How does an antibody grip a surface that mixes greasy side chains with charges of both signs? That is the problem posed by this site on a toxin from Actinomycetota, where helices, strands and loops meet. Nonpolar groups gain from being covered, while charged ones need a partner to make up for any water they lose.

The target sequence: MEILRSAFRHGVADEDIHHALRGALAVDEVGEDPLRYLVLGPDRAGNLLELVVLDRPQGPAVIHAMGMRPKYRSLLPKGW

The starting antibody Fv: VH: EVQLVESGGGLVQPGGSLRLSCAASGYISNYYLSNWVRQAPGKGLEWMGWIRIRTGDTIYADSVKGRFTFSLDTSKSTAYLQMNSLRAEDTAVYYCARMDVVIRDFYWGQGTLVTVSS VL: DIQMTQSPSSLSASVGDRVTITCKASQNIYSNLAWYQQKPGKAPKALIYSASYLSSGVPYRFSGSGSGTDFTLTISSLQPEDFATYYCQQISSNPWTFGQGTKVEIK

Predicted structure:
Amino acid sequence: MEILRSAFRHGVADEDIHHALRGALAVDEVGEDPLRYLVLGPDRAGNLLELVVLDRPQGPAVIHAMGMRPKYRSLLPKGW
Amino acid sequence: EVQLVESGGGLVQPGGSLRLSCAASGYISNYYLSNWVRQAPGKGLEWMGWIRIRTGDTIYADSVKGRFTFSLDTSKSTAYLQMNSLRAEDTAVYYCARMDVVIRDFYWGQGTLVTVSS
Amino acid sequence: DIQMTQSPSSLSASVGDRVTITCKASQNIYSNLAWYQQKPGKAPKALIYSASYLSSGVPYRFSGSGSGTDFTLTISSLQPEDFATYYCQQISSNPWTFGQGTKVEIK
Repeated sequence: MEILRSAFRHGVADEDIHHALRGALAVDEVGEDPLRYLVLGPDRAGNLLELVVLDRPQGPAVIHAMGMRPKYRSLLPKGW
Repeated sequence: EVQLVESGGGLVQPGGSLRLSCAASGYISNYYLSNWVRQAPGKGLEWMGWIRIRTGDTIYADSVKGRFTFSLDTSKSTAYLQMNSLRAEDTAVYYCARMDVVIRDFYWGQGTLVTVSS
Repeated sequence: DIQMTQSPSSLSASVGDRVTITCKASQNIYSNLAWYQQKPGKAPKALIYSASYLSSGVPYRFSGSGSGTDFTLTISSLQPEDFATYYCQQISSNPWTFGQGTKVEIK
């Protein structure tokens, strides 16, 4: 998984982005041409992150990562 | 961890039909593609196509297009493979493999054997 | 269709050896490549996704590298449980074709 420079703008570490991807709790399609995914998952400390993943011909790329905004809480599975 | 269990394999005569199931256990979201892959005895792996869990969209390999159909139950926890007009060359172990659409890693079931013989 | 060619078709090696398996695509697949391990009588198991990332629970002695058309799976120190057939698969373009497999036998 490539992580673009734009994904680091909010200071989320590389290792925390990978942790959230592998532990993803919710995924939503949020754009087309190219296809985009909103991904919600925990960092290594258990804090929820929001990520944006761009689906490109060369492979998926993370273009955005930050602490999850409260408006996305309804997308999480129950018990989170 | 997602666990996948295929079922429905068995002995069937040429020209017959059979429906395979792939049931997911544990927590699963709808952000997977469910792939079907088969392996004839002593041979390599052959990709047969996928169904997108979220939408039900399908892609079929040419070798099975028109004879085989993928579908999902209403809960989307189980994927089905309907096989019609079976031939001896369809004899194989049939696997389901779910791919995470984001990171593109795979989870495989144990396989179910289909034998097409008189 | 994209053809995937593995080399070698088979090999024998001793416990502790470094083993290298290659996979070549007939056209650019970027990094859209997976590696699988299949032990005799068992289902395939995911080893590597996106050419170079370890699947969950895979020992660190496994690694993947490459992009474009040339890809490598490496086992840094072969263990007895690594006796298996290894497959690559491209997922860049439908149909998602597999390599023919590489059988690893332990001396």

All structures and outcomes here come from a predictive model, not from measurement, and real binding may differ. Numbering runs sequentially along each chain. Antibody residues carry VH or VL, and all others belong to the target. Each variant is built on, and compared with, the best design so far, called the baseline.

## VL 53

What does Y to L at VL position 53 do? The tyrosine, in CDR-L2, lies against M1 and H18 and hydrogen-bonds to the M1 backbone.

The variant is a better predicted binder and becomes the baseline. Leucine keeps only the H18 contact, but VH R104 now reaches G59 and bonds to the R56 backbone. A smaller nonpolar group may let the neighboring loops settle more comfortably.

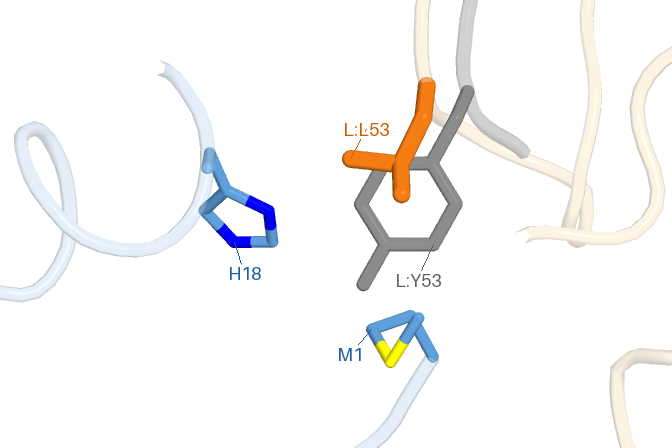
Y to L at VL 53 near M1 and H18, with the old side chain gray, the new one orange and target residues blue. Only one of the repeated predictions is pictured each time, with dashes for its possible hydrogen bonds; the text counts only contacts that most of the models share.

## VH 31 and VH 54

How does the complex respond to Y to D at VH position 31 with R to H at VH position 54? The CDR-H1 tyrosine covers V27, D28, E29 and Y37 and bonds to the E29 backbone. The CDR-H2 arginine forms a salt bridge with E29.

Predicted affinity is far lower, and the antibody cannot be placed reliably. Adding negative charge and removing positive charge beside an acidic strand could each be costly.

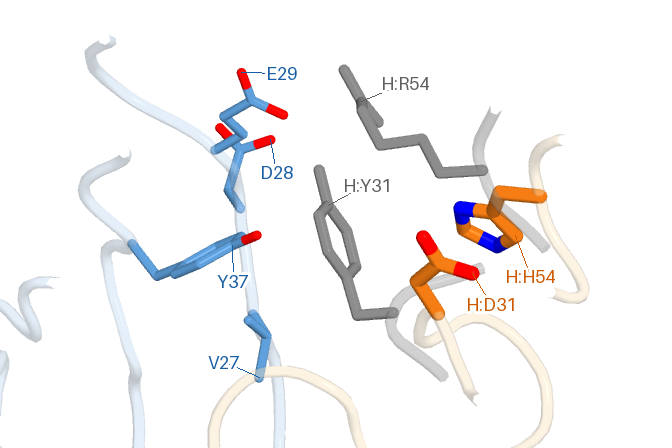
Y to D at VH 31 and R to H at VH 54, with V27, D28, E29 and Y37.

## VL 31 and VL 56

What about S to K at VL position 31 and S to P at VL position 56? The first serine grazes Q58, and the second has no consistent partner.

The pair is predicted to stabilize the complex, and both mutations are kept. Lysine still only brushes Q58, while proline rests against R22. VL Y49 gains a hydrogen bond to R22, and VH Y27 one to the L25 backbone. Proline's rigid ring may help organize this edge, though its share cannot be separated from lysine's.

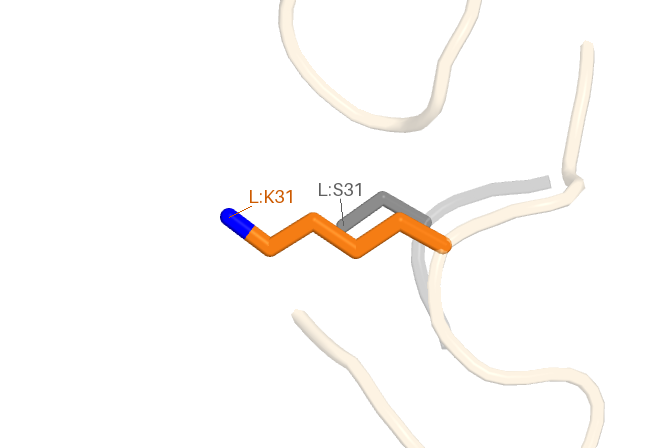
S to K at VL 31, with no target residue close enough to draw.

## VH 54 and VH 102

What happens when R to H at VH position 54 accompanies V to Y at VH position 102? The arginine pairs with E29, and the CDR-H3 valine nestles among V27, Y37 and V53.

This is a far poorer predicted binder, with no trustworthy pose. Tyrosine may overfill the valine's hydrophobic niche. However, both variants without a reliable pose share the histidine, so losing the salt bridge could also be responsible.

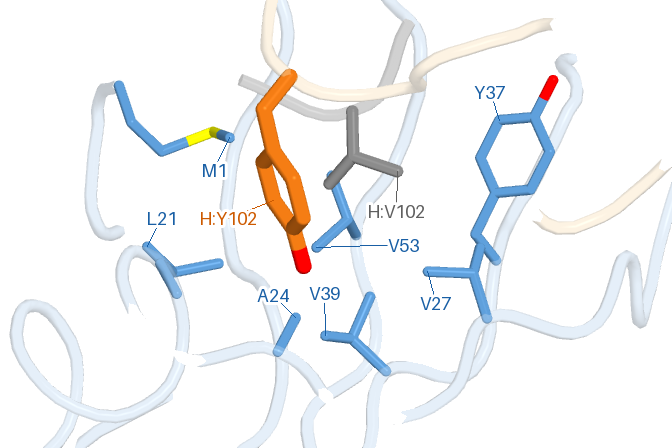
V to Y at VH 102, with target residues including V27, Y37, V39 and V53.

## VH 29 and VH 104

Where do S to N at VH position 29 and R to K at VH position 104 lead? The serine makes no lasting contact. The arginine pairs with D55, bonds to the R56 backbone and leans on G59 and P60.

The variant is superior by the score and takes over as the baseline. Asparagine meets V27, and lysine retains just D55 and P60. VH I28 picks up L25 and VL L53 reaches M1, while VH Y27 loses its bond to L25. The added packing may outweigh the lost bonds, but neither mutation is tested alone.

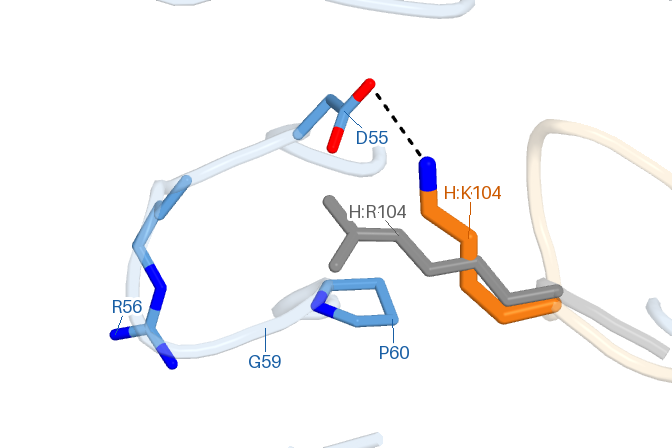
R to K at VH 104, beside D55, R56, G59 and P60.

## VL 30

What is the effect of Y to N at VL position 30? This CDR-L1 ring lies along P57 and Q58.

The mutation is predicted to be harmful. Asparagine touches only P57, and the antibody shifts. New contacts form, including backbone hydrogen bonds to A24 and M1, but VH Y31 and VH R54 lose their polar links to E29. The broad ring probably helps set the orientation of the whole Fv.

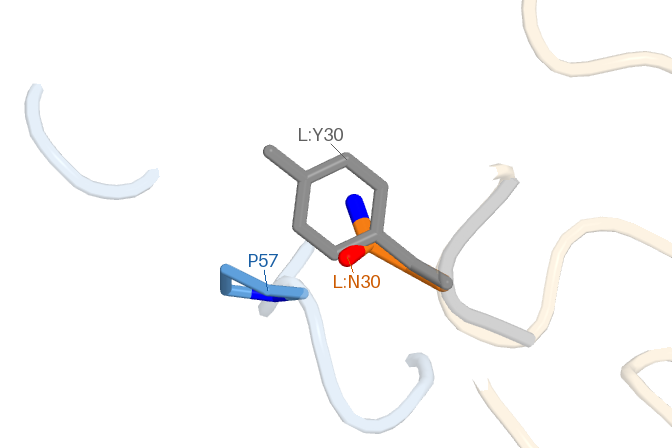
Y to N at VL 30 beside P57, with the old binder laid onto the new pose.

## VH 29 and VL 56

How do N to F at VH position 29 and P to E at VL position 56 fare together? The asparagine touches V27, and the proline touches R22.

Predicted affinity is about the same, so the baseline stands. Phenylalanine merely skims A24. Glutamate forms a salt bridge with R22, while VH D105 loses its packing against that arginine. The gains and losses may simply cancel.

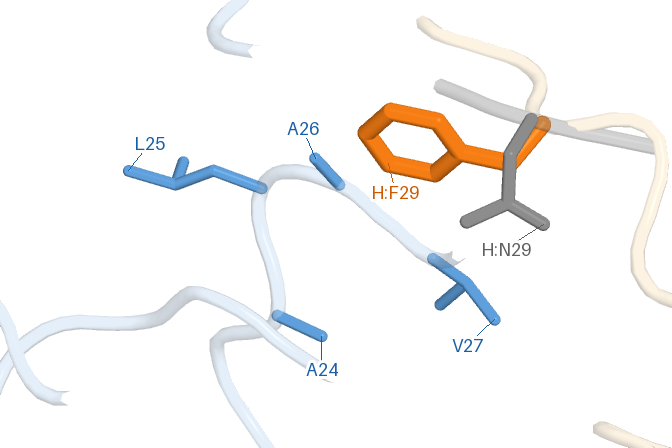
N to F at VH 29, near A24, L25, A26 and V27.

## VH 31 and VL 55

What follows from Y to F at VH position 31 plus S to I at VL position 55? The tyrosine spans V27, D28, E29 and Y37, bonding to the E29 backbone. The serine is just within reach of R22.

The variant is inferior by the score. Phenylalanine holds only V27 and D28, and isoleucine finds no partner. Contacts with L25, R22 and H18 also slip elsewhere. The missing hydroxyl plausibly anchored the ring, although isoleucine may share the blame.

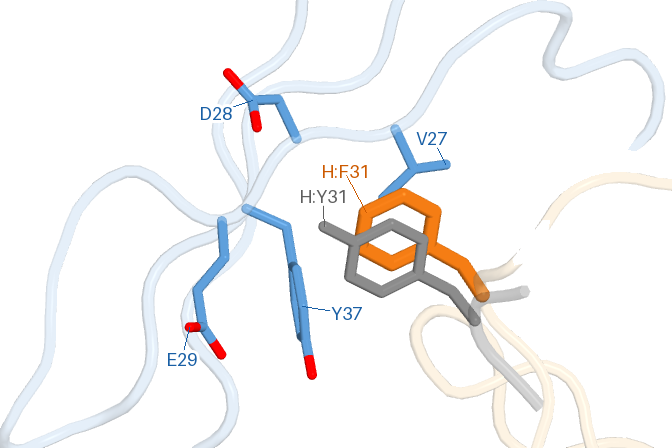
Y to F at VH 31, with V27, D28, E29 and Y37.

## VH 29 and VL 49

What comes of N to R at VH position 29 and Y to E at VL position 49? The asparagine sits against V27. The tyrosine, a framework residue, both packs against R22 and hydrogen-bonds to it.

Together they are predicted to destabilize the complex. Neither new side chain engages the target steadily, and VH Y31 loses D28 and its bond to E29. Glutamate makes no salt bridge with R22, which suggests that opposite charges need the right geometry too.

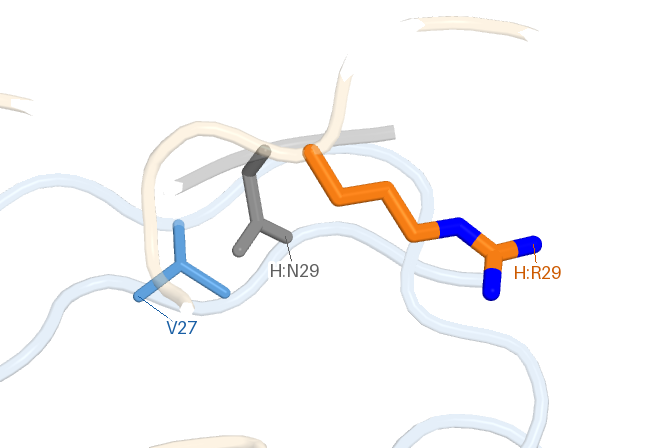
N to R at VH 29, near V27.

## VH 28 and VH 103

What do I to L at VH position 28 and I to W at VH position 103 change? The first isoleucine contacts L25, and the second, in CDR-H3, contacts M1 and L21.

The result is a much poorer predicted binder. Leucine loses L25. Tryptophan still meets M1 and L21, but VH V102 leaves V39 and the salt bridge from VH D105 to R22 breaks. The bulky ring may push CDR-H3 out of position, though leucine could contribute.

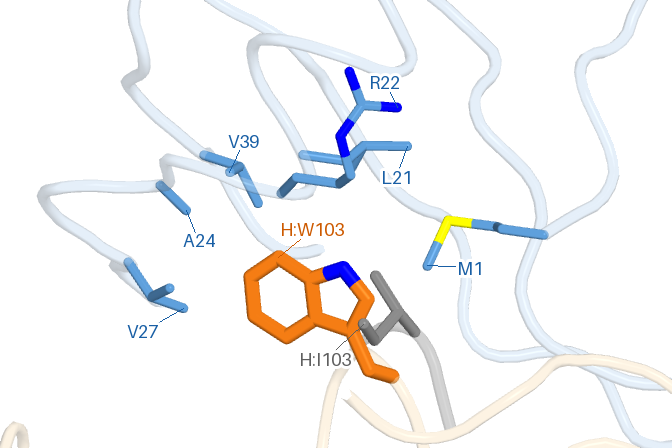
I to W at VH 103, with target residues including M1, L21, R22 and V39.

## VL 53 and VL 55

How does CDR-L2 take L to A at VL position 53 with S to G at VL position 55? The leucine covers M1 and H18, while the serine lightly touches R22.

Predicted affinity is lower. Neither replacement keeps a steady contact. VH Y27 gains L25 and P77, but VH I28 and VH Y31 lose some of their hold. Alanine is probably too short for a spot that suits leucine, and glycine may loosen the loop.

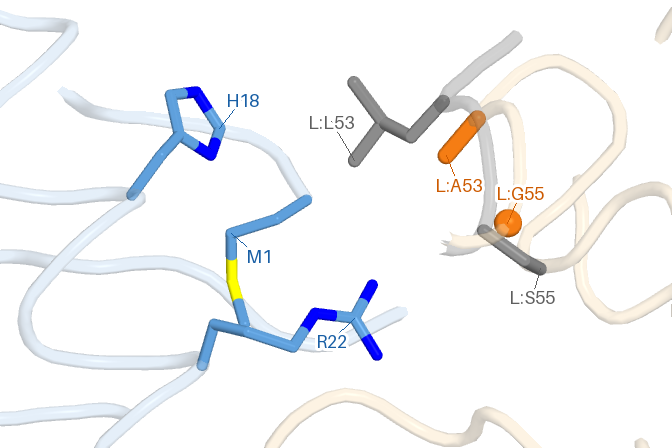
L to A at VL 53 and S to G at VL 55, with M1, H18 and R22.

## VH 28 and VH 104

What if I to W at VH position 28 is paired with K to R at VH position 104? The isoleucine rests on L25, and the lysine pairs with D55 and touches P60.

The combination is predicted to be harmful. Arginine keeps those partners and recovers R56 and G59, but tryptophan has no stable contact. Losing L25 may be the cost, or arginine may suit the site less well despite its longer reach.

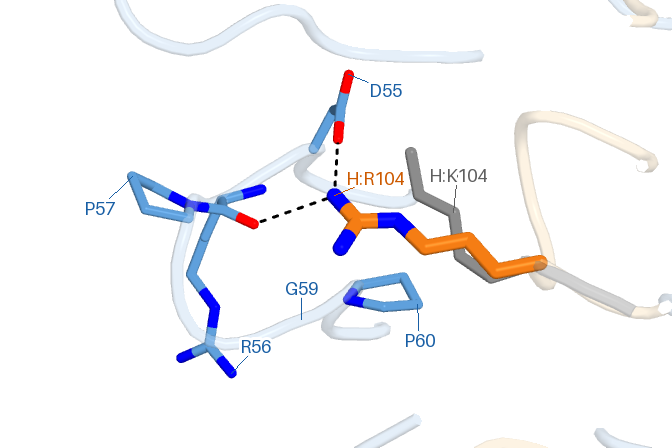
K to R at VH 104, with D55, R56, P57, G59 and P60.

## VL 49

What does Y to L at VL position 49 do on its own? The tyrosine offers R22 both a ring and a hydrogen bond.

The variant is far inferior by the score. Leucine does not hold the target, VH D105 loses R22, and VH I103 loses M1. The tyrosine may position R22 for its salt bridge with CDR-H3.

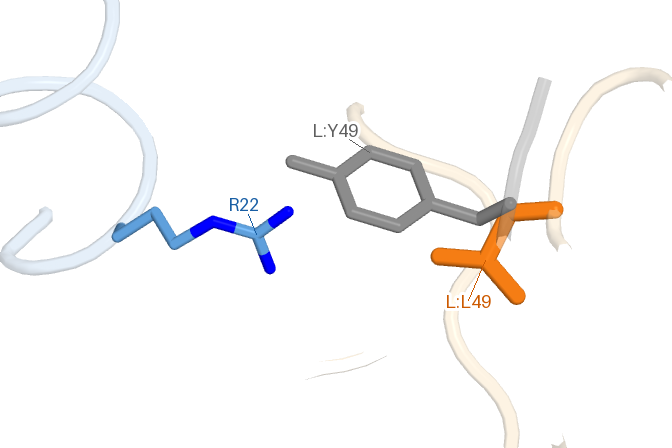
Y to L at VL 49, near R22.

## VH 101 and VL 49

How about V to I at VH position 101 with Y to W at VL position 49? The valine touches Y37, and the tyrosine holds R22.

This pair is predicted to destabilize the complex severely. Isoleucine keeps Y37, but tryptophan contacts M1 instead of R22, and VH Y31 slides from D28 and E29 toward A26. An aromatic ring alone seems insufficient, though the larger isoleucine may also interfere.

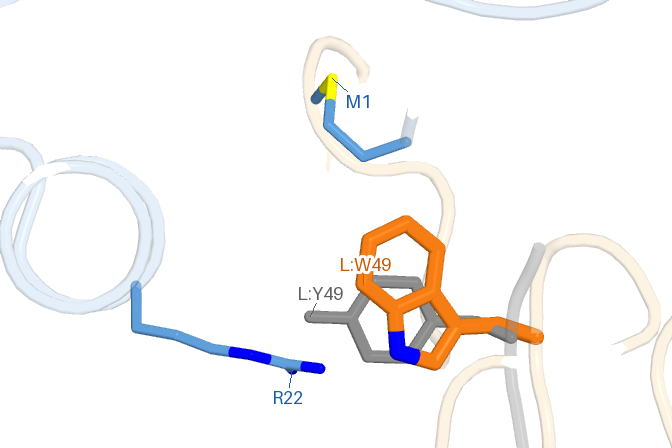
Y to W at VL 49, with M1 and R22.

## VL 49 alone

And what of Y to R at VL position 49? The outgoing tyrosine lies against R22 and bonds to it.

Predicted affinity is much lower. Arginine finds no steady partner. Despite small gains elsewhere, VH I28 loses L25 and VH Y31 loses E29. Repulsion from R22 may add to the cost of removing the tyrosine.

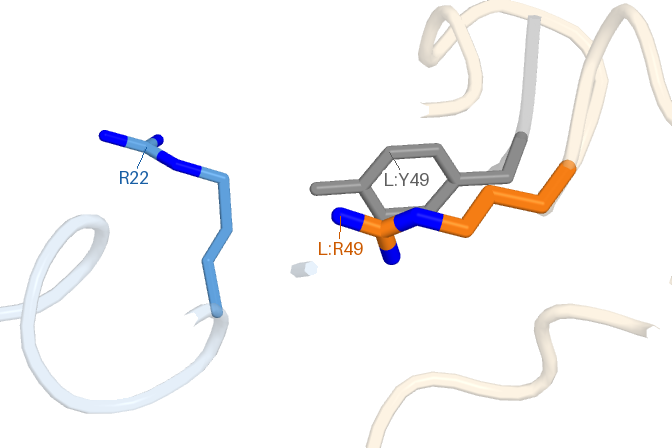
Y to R at VL 49, near R22.

## What this target favors

The best design carries Y to L at VL 53, S to K at VL 31, S to P at VL 56, S to N at VH 29 and R to K at VH 104. It is a far better predicted binder than the starting antibody, with a confidently modelled interface.

Its sequence: VH: EVQLVESGGGLVQPGGSLRLSCAASGYINNYYLSNWVRQAPGKGLEWMGWIRIRTGDTIYADSVKGRFTFSLDTSKSTAYLQMNSLRAEDTAVYYCARMDVVIKDFYWGQGTLVTVSS VL: DIQMTQSPSSLSASVGDRVTITCKASQNIYKNLAWYQQKPGKAPKALIYSASLLSPGVPYRFSGSGSGTDFTLTISSLQPEDFATYYCQQISSNPWTFGQGTKVEIK

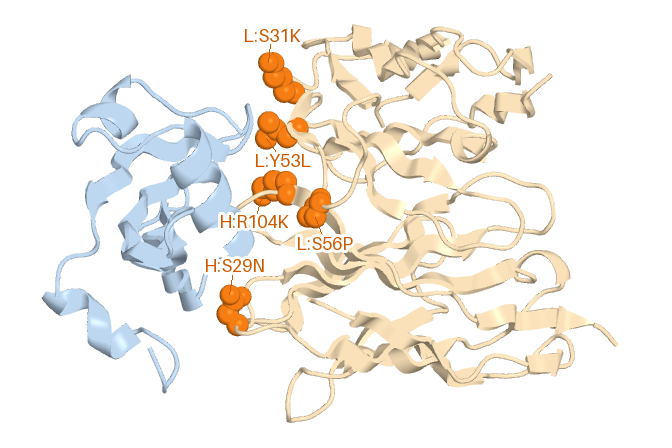
The final complex, with the target pale blue, the binder pale orange and side chains that differ from the start as orange spheres.

At the hydrophobic center, the predictions favor compact, branched side chains: valines at VH 101 and 102 against the strands around Y37, and isoleucine at VH 103 against M1 and L21. Isoleucine at VH 28 covers L25, and leucine at VL 53 covers M1 and H18.

Around that center, they favor tyrosine at VL 49 against R22, at VL 30 along P57 and Q58, and at VH 31 across the acidic strand. Charged partners complete the interface: VH R54 for E29, VH K104 for D55 and VH D105 for R22. VH 29 and VL 56 appear more tolerant.

The clearest things to avoid are replacing the tyrosine at VL 49 and shrinking the one at VL 30. Extra bulk in CDR-H3, histidine at VH 54 and trimming CDR-L2 also accompany lower predicted affinity, though always alongside another mutation.